This design campaign started from an 87-residue helical minibinder aimed at uS7, a protein of the small ribosomal subunit that binds ribosomal RNA. Every structure and every outcome described here was computed; none was measured in a laboratory.

Target sequence: MRKGSPKKRTLLPDPKYKDTLVTRFVNNLMKGGKKNLAYDIFYSAVDIVGDKTGESGLEVWKKALSNVFPSVEVKRRRVGGATLQVPIEVRPERRISLGIKWMLEQARLRGEKTMQERLAYEIIAASQGEGKSVKKKADMHKMAESNRAFSHFKI

Starting binder: GDDDDEEIDERIERLAELFKEGYEAGDPEEVVKKIFAQLDTVEEVQAFGNEIFELIMESDDENSSELIDAIIELMKERMEEIAEELQ

Computed backbone of the complex, before any changes:
Amino acid sequence: MRKGSPKKRTLLPDPKYKDTLVTRFVNNLMKGGKKNLAYDIFYSAVDIVGDKTGESGLEVWKKALSNVFPSVEVKRRRVGGATLQVPIEVRPERRISLGIKWMLEQARLRGEKTMQERLAYEIIAASQGEGKSVKKKADMHKMAESNRAFSHFKI
Amino acid sequence: GDDDDEEIDERIERLAELFKEGYEAGDPEEVVKKIFAQLDTVEEVQAFGNEIFELIMESDDENSSELIDAIIELMKERMEEIAEELQ
């Protein structure tokens, strides 16, 4: 029986790196319940990252994700009969969800032949502050900052 | 008002659909310029700009960042024009 009951998170660490963030990422990578295939793709991608960068592929992946996590987003609010677009701080769990979503979506759109290559190259780009995943984060931040500045125009 | 809010939301939704059509036609920035020119309040400009921002964020367009930059600039320009007109 597991110590520490999974009812708070429901995620187990992955079998290789013993990291629940890996499990969370692989769950989002998975299609059609093909868990073993999703793990194979992720581990292969991390190996490619390590080979290409000469660094720990896992640590590069973590850096890449942190570069994609947004800190602010715009939320629609109705106040006094008006619809306002208000910047809000993104909660930690949602930051992770958005970052994983964007990285996987942008990896899937890449032109490399295999999914593990697509993911590996997106990870490398994001770890350097580049690539379309980081652009998604940057675009969210630009719009949020712009909406904050727009508050200076009087209603 | 309640009726005014529903009319603004419906107008913004119709304009967002027009944006989608212009986007598919290959000249989204010109369509956006024409739409912003029709909007006469800061609230409408902000609502439209953020509505199409959401559409662009969900798209697979390789030029989405450039379009978002243009939208932000157009929002700023239109809001400045509106503010001057109210003086």

In the starting model, the binder met uS7 mainly through three of its helices. On helix 1, the acidic residues D5 and D9 paired with the target's R78 and R76. Helix 3 did much of the work: V42 touched the target's F153, Q46 and N50 met Q85 and N147, F53 sat against D139, M140 and M143, and M57 reached W102, K136 and M140. On helix 4, I68, I72, M75 and M79 lay along a stretch of the target running from D139 to F153, with D69 paired to K142. The target surface was therefore mixed, with greasy patches set among many positive charges.

The first design was D69A. D69, on helix 4, formed a salt bridge with the target's K142, and alanine cannot carry that charge. The replacement was predicted to be tolerated, with no clear change either way, so the starting design remained the current lead. A69 made almost no contact with K142, which suggests that this one charge pair added little to predicted binding.

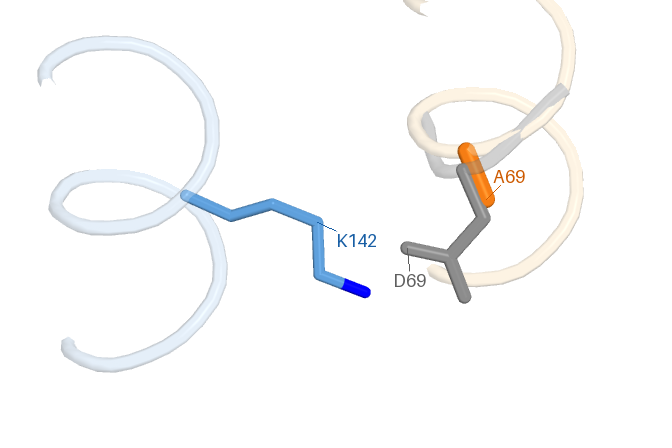
D69A on the binder, with the old side chain in gray, the new one in orange and the target's K142 in blue. These views use one predicted model apiece and draw its polar contacts as dashes; some don't hold up in repeat predictions, and the text doesn't count them.

Next came Q46L, in the middle of helix 3. Q46 packed against the target's Q85, hydrogen-bonded to that residue's backbone, and also hydrogen-bonded to N147. The predicted effect was neutral, and the lead did not change. L46 gave up the polar contacts for greasy ones with L84, F150 and I155, while the binder shifted and F53 lost its contacts with D139 and M140. Gains and losses may simply have balanced.

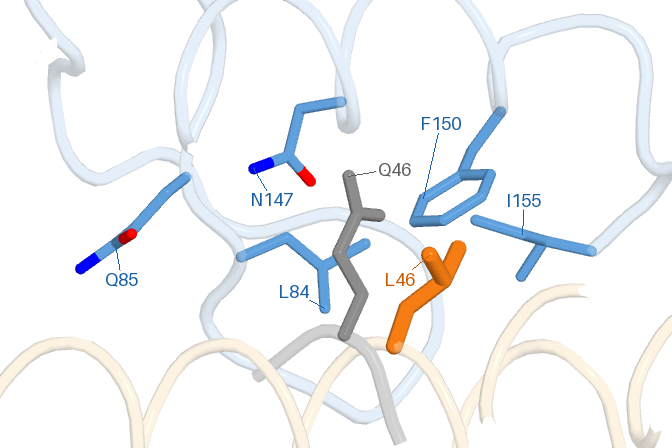
Q46L on the binder, with the target's L84, Q85, N147, F150 and I155.

The design N50E/E62K changed two sites. N50, on helix 3, packed on the target's Q85 and hydrogen-bonded to N147; E62, in the loop before helix 4, lay near K132 with little real contact. Together they were predicted to be severely damaging, and the lead was kept. The model did not place this design reliably against the target, so its contacts cannot explain the result, and the pair does not show which replacement did the harm.

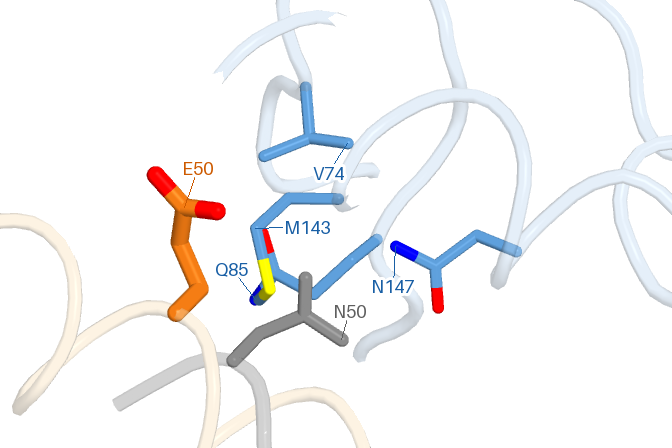
N50E on the binder, with the target's V74, Q85, M143 and N147.

E58D/I72P also paired two replacements. E58, on helix 3, formed a salt bridge with the target's K101, and I72, on helix 4, packed on K142, M143 and S146. This design came out behind in the prediction and was not carried forward. D58 now sat near the target's E105, a like charge, while P72 kept K142 and M143 and made a backbone hydrogen bond to S146. Proline tends to disrupt helices, which may have contributed, but the two changes were never separated.

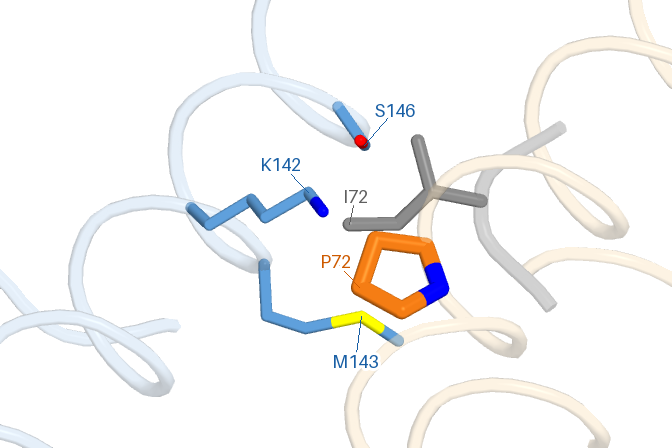
I72P on the binder, with the target's K142, M143 and S146.

E43L replaced a charged residue on helix 3 that had no steady contact with the target. It was predicted to be advantageous, and it became the current lead. L43 packed on the target's G80, A82 and L84, and the binder shifted: E54 gained a salt bridge with R76, N50 a hydrogen bond to the backbone of Q85, and Q46 moved from Q85 onto L84. A likely reason is that a greasy side chain suits this nonpolar patch better than a charged one.

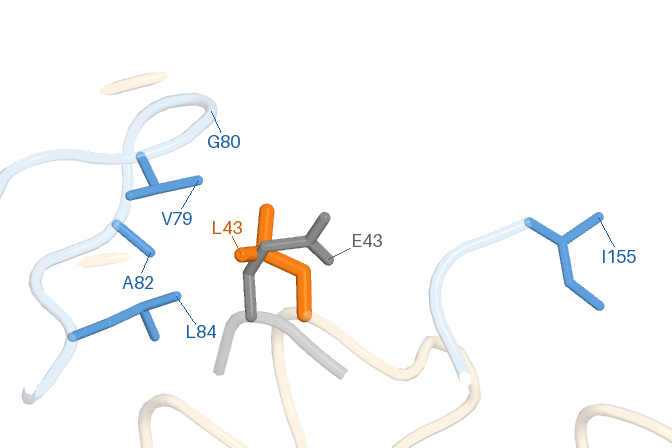
E43L on the binder, with the target's V79, G80, A82, L84 and I155.

Q46G returned to position 46, where glutamine now packed on the target's L84 and hydrogen-bonded to N147. The replacement was predicted to diminish binding greatly, so L43 stayed in a lead that kept Q46. G46 barely reached L84, although V42 gained I155 and E54 gained Q85. Leucine had also lost the N147 bond at this site without a clear penalty, so the missing side-chain bulk is the likelier problem, perhaps along with glycine's tendency to loosen a helix.

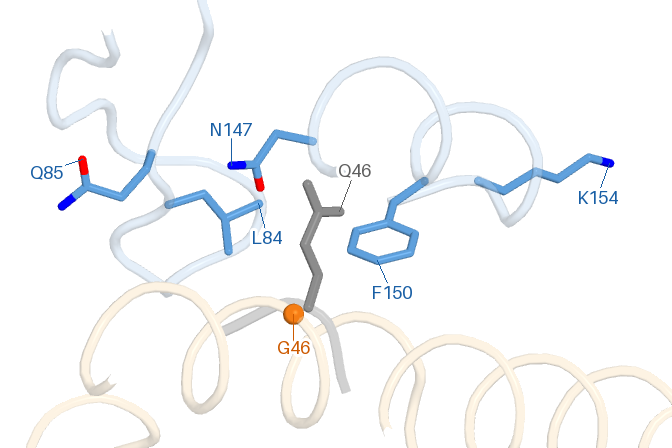
Q46G on the binder, with the target's L84, Q85, N147, F150 and K154.

D5E/Q46M combined a small change on helix 1, where D5 now packed on the target's G81, with another try at position 46, where Q46 still touched L84 and N147. The pair was expected to help, and both replacements entered the current lead. E5 kept the same contact with G81. M46 packed on L84 and I155, and K76 on helix 4 gained F150. The new greasy contacts at M46 may explain the gain, but D5E was not tested apart from it.

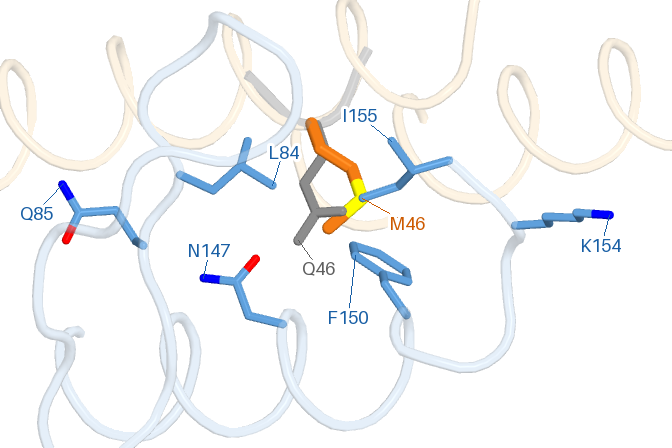
Q46M on the binder, with the target's L84, Q85, N147, F150, K154 and I155.

E54D shortened an acidic side chain on helix 3 that formed a salt bridge with the target's R76. In the prediction it was level with the lead, which was retained. D54 held the salt bridge and added a hydrogen bond to Q85, while D61 and S64 gained hydrogen bonds to K135. Keeping the negative charge near R76 probably explains why the shorter residue was acceptable.

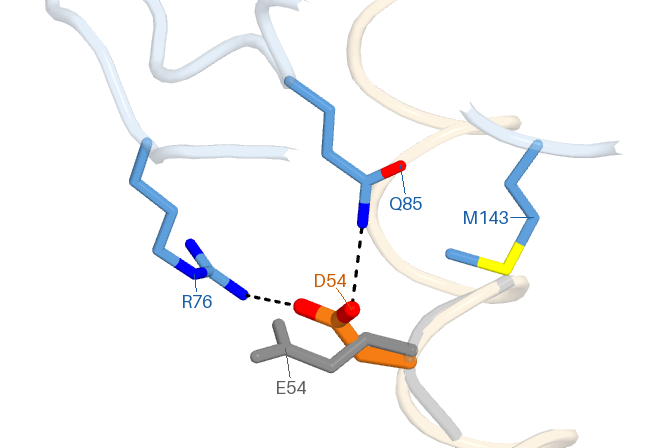
E54D on the binder, with the target's R76, Q85 and M143.

I68R put a long, positively charged residue on helix 4, where I68 packed on the target's D139 and K142. It was predicted to be strongly damaging, and the lead kept isoleucine. R68 did form a salt bridge with D139, but it also lay against K142, S64 and S65 lost their hydrogen bonds to D139, and M57 lost K136. Bringing a positive charge up to a lysine is a plausible cost that the new salt bridge did not repay.

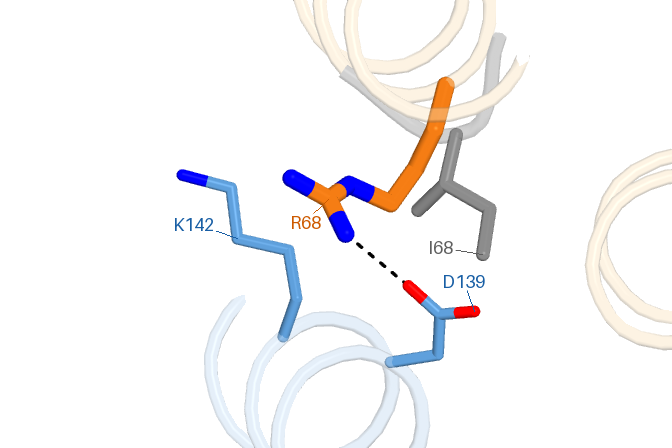
I68R on the binder, with the target's D139 and K142.

S64A removed a hydroxyl group at helix 4, where S64 hydrogen-bonded to the target's D139. The replacement was predicted to make little difference, and the lead was unchanged. A64 hardly met D139, so that hydrogen bond was apparently dispensable in the model.

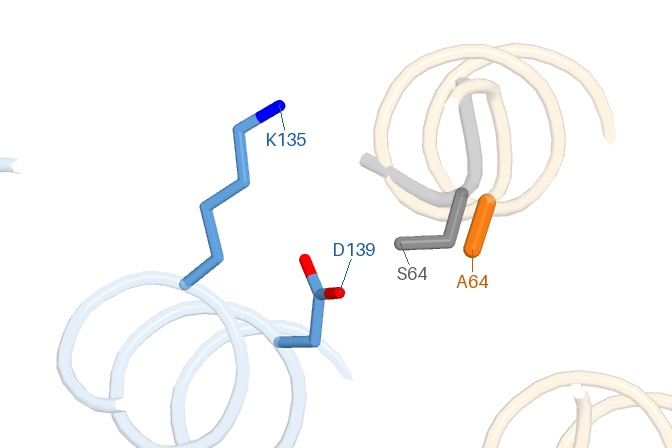
S64A on the binder, with the target's K135 and D139.

A47W placed the largest natural side chain on helix 3, where A47 only brushed the target's A82, T83 and L84. Predicted binding fell sharply, and A47 was kept. W47 did pack on G80, A82 and L84, but L43 lost A82 and K76 lost F150. The likely reason is size: the tryptophan seems to have gained its contacts at its neighbors' expense.

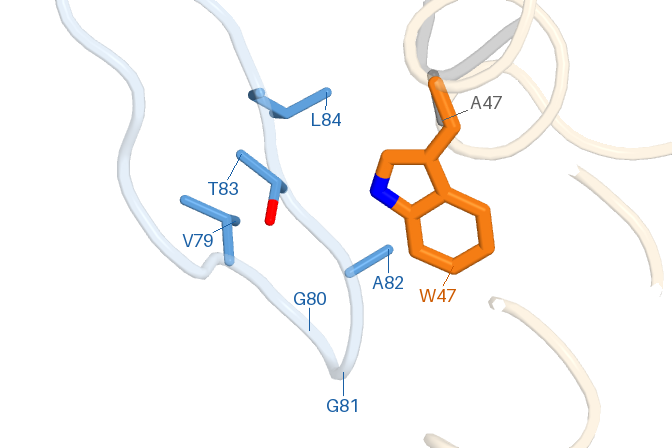
A47W on the binder, with the target's V79, G80, G81, A82, T83 and L84.

M57F exchanged one greasy residue for another on helix 3. M57 packed on the target's K136, D139, M140 and M143. The replacement was predicted to boost binding, and F57 joined the current lead. It held all four of those contacts and added W102, plus a backbone hydrogen bond to K136. Nearby, D60 gained a salt bridge with K136 and a hydrogen bond to Q106. An aromatic ring beside W102 and the methionines probably suits this pocket.

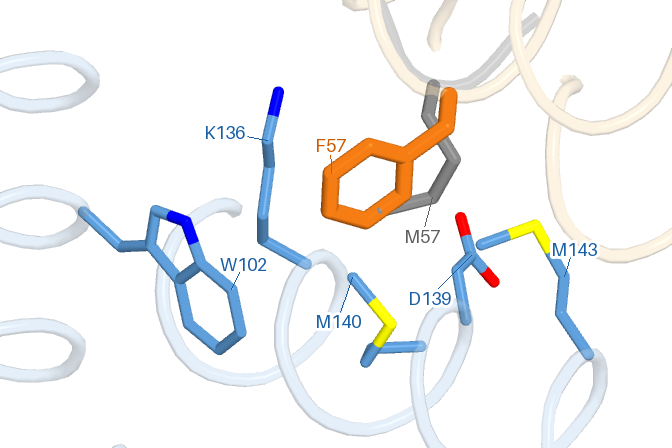
M57F on the binder, with the target's W102, K136, D139, M140 and M143.

E51Q/F57V tested that position again while neutralizing E51, a helix 3 residue that sat near the target's R76 without firm contact. F57 had the broad set of contacts just described. The design was predicted to be worse than the lead, so neither replacement was kept. V57 touched only D139, and Q51 made no steady contact. Valine's smaller side chain fits the loss, though E51Q may have played a part.

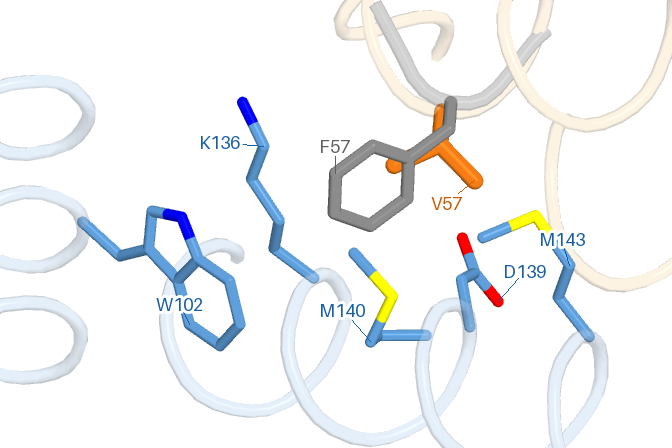
F57V on the binder, with the target's W102, K136, D139, M140 and M143.

A47I tried a mid-sized greasy residue where A47 lay close to the target's A82, T83 and L84. It too was predicted to hurt, and alanine stayed. I47 packed on A82 and L84, yet L43 lost G80, F53 lost Q85 and D9 lost its salt bridge with R78. As with tryptophan, added bulk here seems to have disturbed contacts that were already in place.

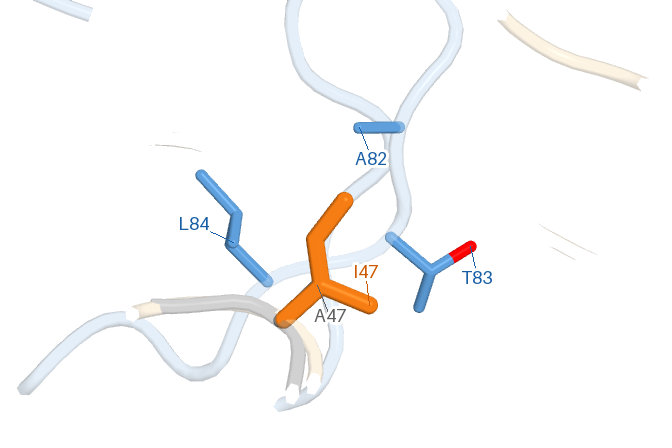
A47I on the binder, with the target's A82, T83 and L84.

L43A/E62F trimmed L43, which packed on the target's G80, A82, L84 and I155, and replaced E62, whose backbone hydrogen-bonded to K135. The combination fell behind in the prediction and was set aside. A43 barely reached L84 and I155, F62 found no steady contact, and D60 and D61 lost their bonds to Q106, K136 and K135. The smaller side chain at 43 could account for part of this, but the two effects cannot be separated.

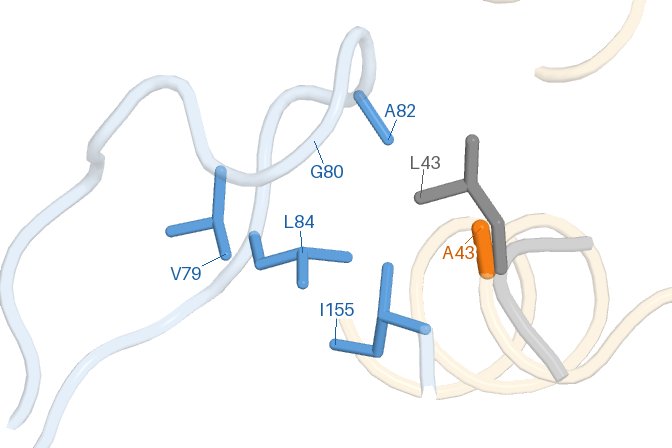
L43A on the binder, with the target's V79, G80, A82, L84 and I155.

The best design overall was therefore the one that carried D5E, E43L, Q46M and M57F, and it was predicted to be far better than the starting design.

Final binder: GDDDEEEIDERIERLAELFKEGYEAGDPEEVVKKIFAQLDTVLEVMAFGNEIFELIFESDDENSSELIDAIIELMKERMEEIAEELQ

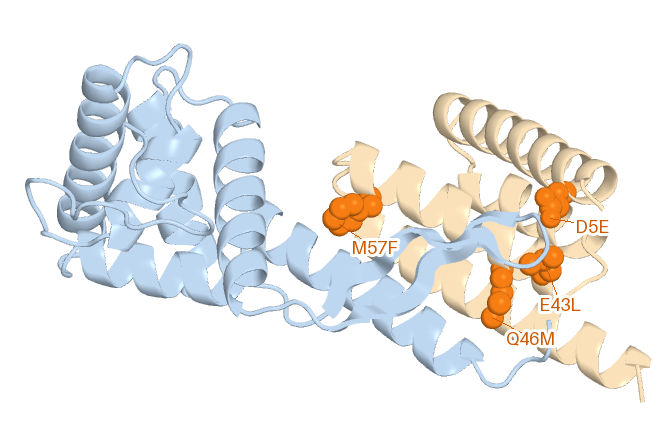
The whole final complex, with uS7 in pale blue, the binder in pale orange and the side chains that differ from the start shown as orange spheres.

For this face of uS7, the predictions favor a greasy stripe along helix 3. Position 43 wants a leucine-sized nonpolar side chain against G80, A82 and L84. Position 46 wants length and bulk near L84 and I155: methionine was part of an improved pair, leucine was neutral in the earlier setting, and glycine was very poor. Position 57 favors phenylalanine beside W102, K136, M140 and M143, while valine fared worse in a paired design. Position 47 should stay small, since both isoleucine and tryptophan hurt.

The target's positive charges call for restraint. An acid at 54 suits R76, and aspartate serves about as well as glutamate. Losing the acid at 69 or the hydroxyl at 64 cost little in the model, so not every polar contact matters equally. Position 68 should stay greasy, because arginine next to K142 was strongly disfavored. Proline at 72 and changes at 50 or 62 call for caution, although those replacements were tested only in pairs and their separate effects remain unknown.